User: The target's only tryptophan sits in a loop at the site this minibinder faces. The target is [ribosomal protein bS18]-alanine N-acetyltransferase from Hyphomicrobiales.

Target sequence: MDNVGTCFSCASKGDIEKILKIMRSGYHECWDKKFFLNSIKNKNSILYILKKRGCVVGFIAGMISEIDCDIVMMVIDIKSRQKGFGSLLLSNTLCALKGMGITNIYLEVAVNNIHAINLYEKIGFRKISTRKSYYKYNETMIDAALYQMANTKN

Starting binder: MKTKMEELAEKAKKAAEEAKKEFPKGEETYADVYEAADKIADDGIEFYFAEEQIVKLTRRLGILNLDSDGSQLLEYEKKYKIKFPRQ

Folding the sequences together gives this model.
């Protein structure tokens, strides 16, 4: 894992165009910019970024309710993948959430997203259910695996 | 003075409390959640946040069937003409 020159922070409005660019590199459809703008403004949302030498290499978005947080999306720029940045971004996010008193983390991930699943399981997430037909991809319905982790470790 | 999002969160909490009275443990579906969120949301952004809040609350209460069909969300994407965040 190469931590040299990395910076973890909350996203600002100035980061949104880069976040959208990173998201588009991994998806067919562009999520509405308003979701990210609301994430910056809303107390019950998180939007964090990871930079390497000043360049945004990934982002993570989530939604908080009481002591739970659901990670809605985590994307590493396609050119920056396979370098440990996903693990670094997720680990920093869990630490930040722990500082906010968040003790349960949930996420849903497409069952065929093997790289993300491997990362989540390595960090300590465990599968607890399957949300059937949650995604549509090229007219095919794909299930989501629901993962959960307790965030109480010191 | 409450913000629109704070009002929405309160409505979502009330919807979850009504769901607790209506559904036995493990029997609320995602379709039931989407219907409840649709009743309190004015646009697609609000629907997404309401749906997510109700999911979290009813999951914590143990009444949401975590294995139920999630496909109805696509109908709401069409209704609101917006793609909802998912990974």
């Amino acid at each position: 894992m190469d931590n040299v020159g990395t910076c973890f922070s909350c996203a600002s409005k100035g980061d949104i165009e880069k976040i959208l660019k990173i998201m588009r590199s991994g998806y067919h459809e562009c999520w509405d910019k308003k979701f990210f703008l609301n994430s910056i403004k809303n107390k019950n949302s998180i939007l964090y970024i990871l930079k390497k030498r000043g360049c945004v290499v990934g982002f993570i978005a989530g939604m908080i309710s009481e002591i739970d947080c659901d990670i809605v999306m985590m994307v590493i720029d396609i050119k920056s993948r396979q370098k440990g940045f996903g693990s670094l971004l997720l680990s920093n996010t869990l630490c930040a959430l722990k500082g906010m008193g968040i003790t349960n983390i949930y996420l849903e991930v497409a069952v065929n997203n093997i790289h993300a699943i491997n990362l989540y399981e390595k960090i300590g997430f465990r599968k607890i259910s399957t949300r059937k037909s949650y995604y549509k991809y090229n007219e095919t319905m794909i299930d989501a695996a629901l993962y959960q982790m307790a965030n109480t470790k010191n | 003075m409450k913000t629109k999002m704070e009002e929405l969160a309160e409505k979502a909490k009330k919807a979850a409390e009504e769901a607790k009275k209506e559904f036995p443990k493990g029997e609320e579906t995602y379709a039931d959640v989407y219907e409840a969120a649709d009743k309190i949301a004015d646009d697609g952004i609000e629907f997404y946040f309401a749906e997510e809040q109700i999911v979290k609350l009813t999951r914590r209460l143990g009444i949401l069937n975590l294995d139920s069909d999630g496909s109805q969300l696509l109908e709401y994407e069409k209704k609101y003409k917006i793609k909802f965040p998912r990974q």

How are the designs judged?

Expert: Structures and outcomes alike come from computation, not measurement. Each design mutates the baseline, the best binder so far, and is compared with it.

User: What's the verdict on E7I with K56M?

Expert: Strongly detrimental, by prediction. E7, in helix 1, has no steady target contact, while K56, in helix 3, lies against target M63, S65 and D70. The mutant cannot be placed reliably, so contacts don't explain the drop. The starting binder remains the baseline.

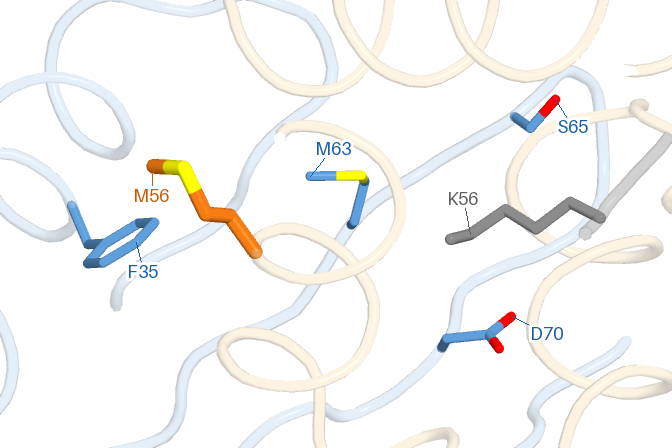
K56M overlaid on the earlier pose, with the old side chain gray, the new one orange, and target M63, S65 and D70 blue. The close-ups each come from a single predicted structure, whose polar contacts are dashed; the description keeps to bonds found in a majority of the models.

User: Would K56D, R86M and Q87K help or hurt the interaction?

Expert: They are predicted to hurt badly. In the binder's tail, R86 hydrogen-bonds to the target Y134 backbone, and Q87 to target V72, E108, Y120 and Y135. No dependable pose emerges, though an aspartate at 56 might repel target D70.

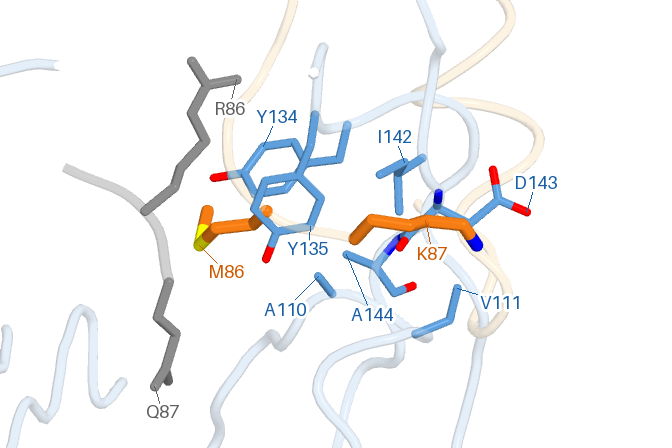
Q87K and R86M on the earlier pose, near target A110, Y134 and Y135.

User: With Y30W and Q87M, is the binder stronger or weaker?

Expert: Weaker, as modelled. W30, in helix 2, rests on target R131 as the tyrosine does. M87 nestles among target I71, V72, M73, L107 and Y120, but lacks glutamine's hydrogen bonds to Y120 and the E108 backbone. Added packing may not repay that loss, although neither mutation is isolated.

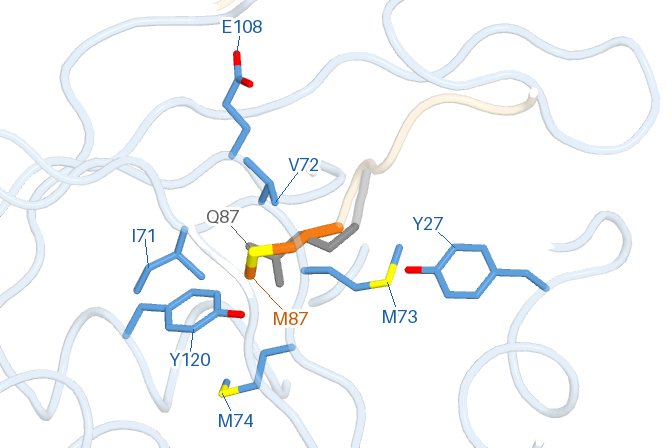
Q87M among target V72, M73, E108 and Y120.

User: Your verdict on L66F, D67L and S71E?

Expert: Very detrimental in the prediction. In the baseline, loop residue L66 touches target L146, D67 hydrogen-bonds to the target T130 backbone, and S71, in helix 4, pairs backbones with target S133. Leucine's side chain cannot hydrogen-bond, which may matter, but the new pose is uncertain.

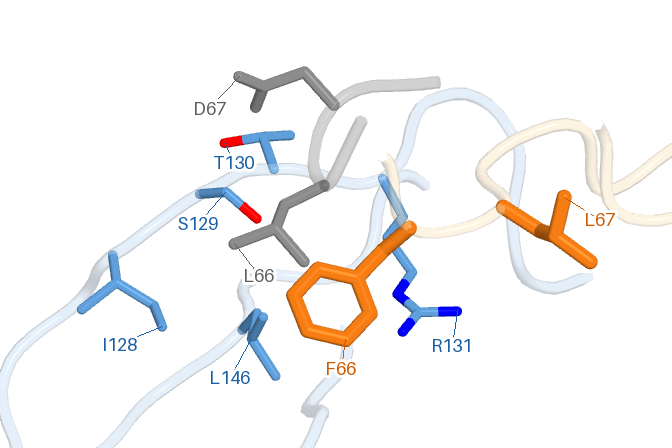
L66F and D67L beside target S129, T130 and L146.

User: Do Y34I, Q53A and R59V help or hurt?

Expert: They are expected to hurt greatly. They remove Y34's hydrogen bond to target R131, Q53's to target I64 and S65, and R59's salt bridge with target D70. That combined polar loss may be why no convincing pose appears.

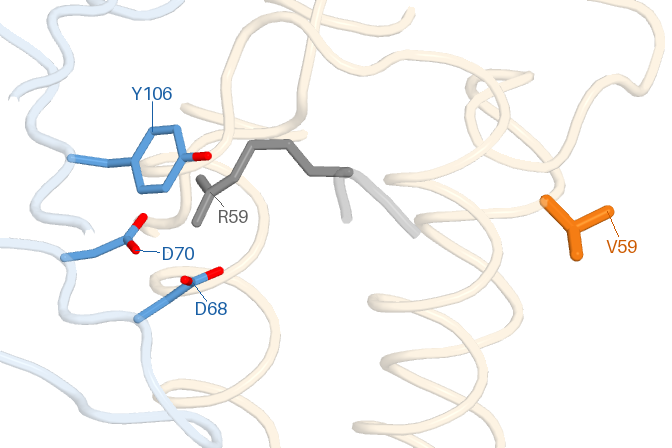
R59V on the earlier pose, with target D68, D70 and Y106.

User: Stronger or weaker with K56M and G70S?

Expert: Far stronger by prediction, and this becomes the baseline. M56 keeps lysine's neighbors and adds target I64, so an uncharged, flexible chain seems to suit these strands. S70, in helix 4, keeps the backbone bond to target K132, hydrogen-bonds to target R131 and touches target Y134. Since K56M also appears in the poor first design, either E7I is harmful or methionine depends on context.

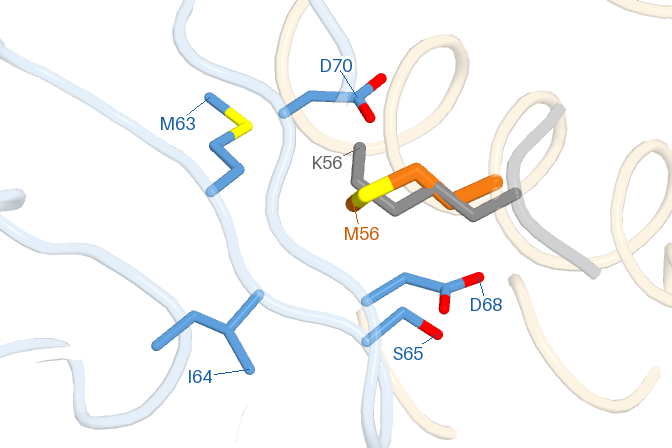
K56M against target M63, I64, S65 and D70.

User: What's the call on Y34I with Y48I?

Expert: Neutral, as computed, so neither is kept. I34 loses the hydrogen bond to target R131. I48, in helix 3, still meets target F35 and the tryptophan, W31, but no longer reaches target M63 or V72. Neither tyrosine looks essential.

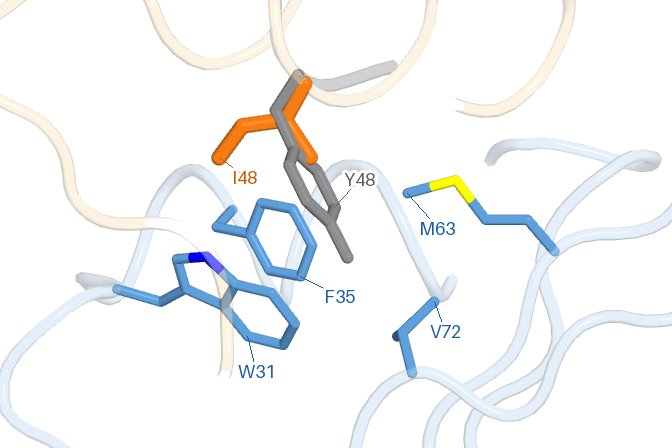
Y48I with target W31, F35, M63 and V72.

User: Would E52Y, L74D and R86K help or hurt?

Expert: Hurt, and severely, the prediction says. Y52 escapes a like-charge pairing with target D70 but trades target M63 for V72. D74 loses leucine's packing against target K136 and M141. K86 keeps target Y135 but lets go of Y134. These losses plausibly outweigh any charge relief.

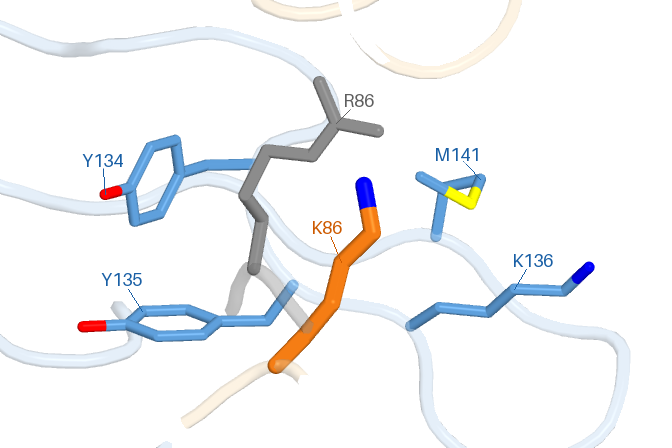
R86K near target Y134 and Y135, with the old binder overlaid on the new pose.

User: Would E6Q, L66V and F84Y make a stronger or weaker binder?

Expert: Neither; predicted binding is comparable, and the baseline stands. Q6 gives up a salt bridge with target K43, V66 touches target S129 and L146 as leucine does, and residue 84 only grazes the target either way. The salt bridge appears dispensable.

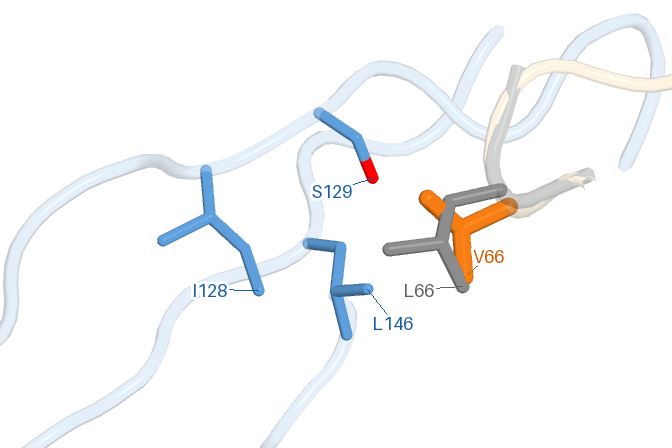
L66V beside target I128, S129 and L146.

User: Verdict on S70G with L73A?

Expert: Neutral in the model, so the baseline is unchanged. G70 loses serine's contacts with target R131 and Y134 but retains the backbone bond to target K132, and A73 still reaches target Y134. This suggests that M56 supplies most of the earlier gain.

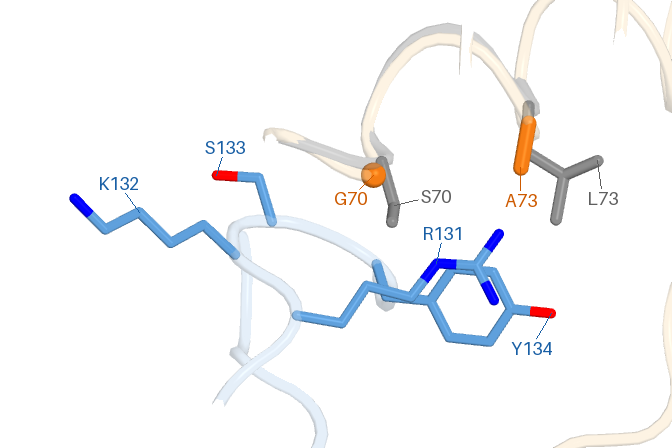
S70G and L73A along target R131, K132, S133 and Y134.

User: Do E52D and L57F help or hurt?

Expert: They hurt considerably, by prediction. In helix 3, E52 lies against target M63 and D70, while L57 just brushes target S65 and E66. A shorter acid or a bulkier ring might fit poorly, but without a trustworthy pose the cause stays open.

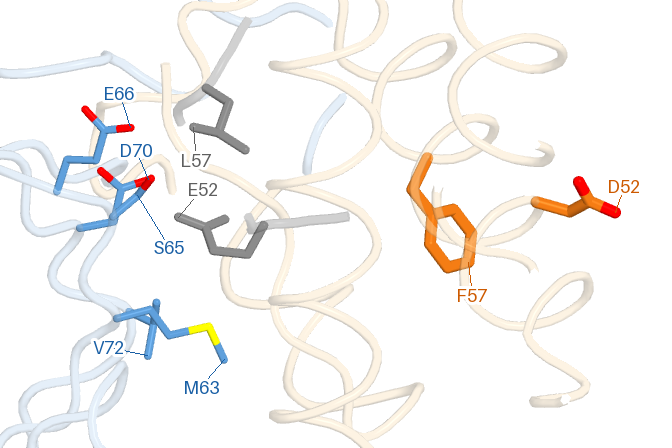
E52D and L57F on the earlier pose, near target M63, S65, E66 and D70.

User: Stronger or weaker after I45D, P85V and R86Q?

Expert: Much weaker, as computed, with no settled pose. In the baseline, I45 leans on target K34 and F35, P85 on target C30, W31 and M73, and R86 on target Y134 and Y135. Charge beside a phenyl ring, a looser tail and the missing arginine could each contribute.

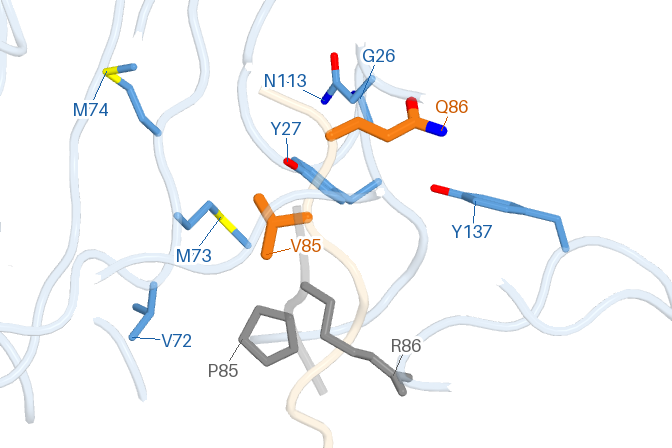
P85V and R86Q on the earlier pose, near target Y27, V72 and M73.

User: How do you judge Y30H, R60L and D67S?

Expert: Highly detrimental in the model. Y30 ordinarily touches target R131, R60 forms salt bridges with target E66 and D68, and D67 bonds to the target T130 backbone. Leucine cannot pair with those acids, a possible cause, though the mutant's placement is unresolved.

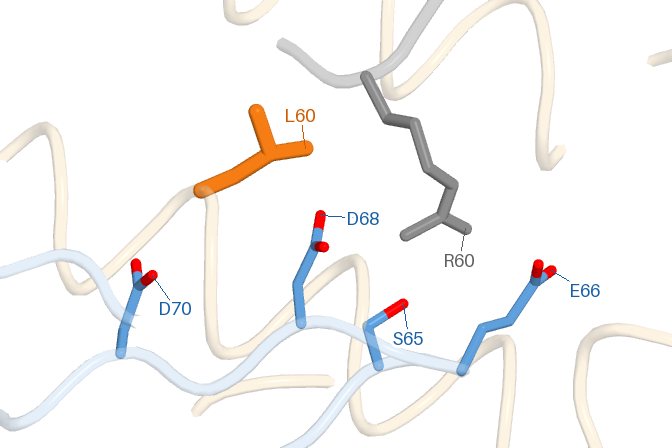
R60L on the earlier pose, facing target E66 and D68.

User: Would A50V, D67N and L74F help or hurt?

Expert: They are predicted to help, and all three enter the baseline. Residue 50 makes no steady target contact either way, and N67 preserves the bond to target T130. F74, in helix 4, keeps target K136 and M141 and adds Y134 and Y135. Aromatic packing is a plausible source of the gain, but it isn't tested alone.

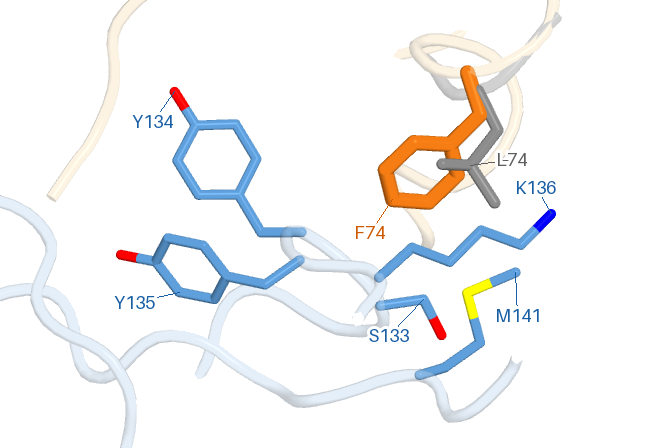
L74F against target Y134, Y135, K136 and M141.

User: With Q53Y, N67Y and K83N, stronger or weaker?

Expert: Far weaker, by prediction. Y53 loses the hydrogen bond to the target I64 backbone, and Y67 swaps the one to target T130 for contact with target Y134. N83 still touches target E29 but loses that salt bridge and the contact with target W31. The rings seem poor substitutes for amides that bond to backbone.

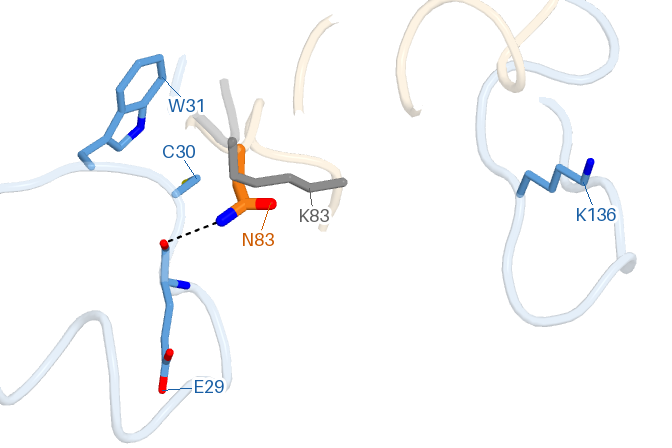
K83N near target E29, C30 and W31.

User: Verdict on M5L, M56R and R86L?

Expert: Sharply detrimental, as modelled. L5 still touches target N42. R56 gains a salt bridge with target D70 but loses methionine's contacts with target I64, D68 and C69. L86 adds packing against target E108, V109 and A110 but drops the bond to the target Y134 backbone. The new contacts apparently don't replace the old.

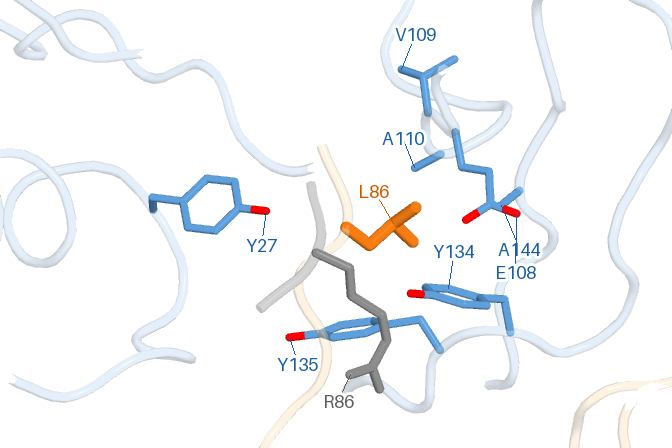
R86L among target E108, V109, A110, Y134 and Y135.

User: Which design comes out best overall?

Expert: The one carrying A50V, K56M, D67N, G70S and L74F. It is predicted to bind far better than the start, with a confidently modelled interface.

Its sequence: MKTKMEELAEKAKKAAEEAKKEFPKGEETYADVYEAADKIADDGIEFYFVEEQIVMLTRRLGILNLNSDSSQLFEYEKKYKIKFPRQ

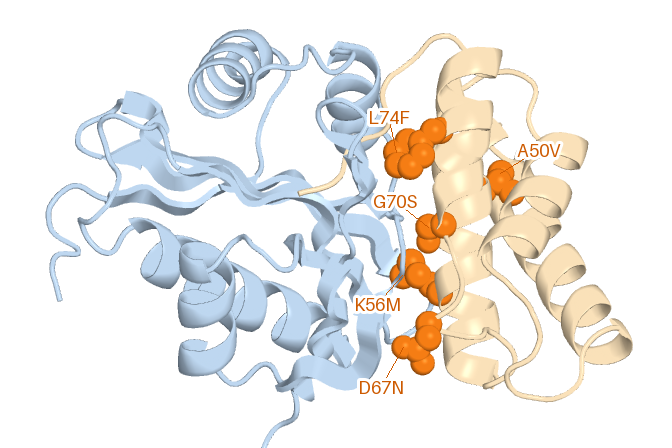
The whole final complex, with the target pale blue, the binder pale orange and the mutated side chains as orange spheres.

User: What does this target want from a binder?

Expert: The predictions favor methionine at binder position 56, against the target strands bearing M63 and D70, and phenylalanine at 74, beside target Y134 and Y135. Around these, they favor positive R59, R60 and K83 facing target acids, nonpolar I45 and P85 near target F35, and hydrogen bonds to target backbone from Q53, N67 or D67, R86 and Q87.

Binder positions 34, 48, 66, 70 and 73 appear to tolerate certain smaller side chains. The predictions discourage charge at 45, 56 or 74, and exchanging those backbone-bonding residues for greasy or aromatic ones. Because every design combines mutations, these single-position preferences remain inferences.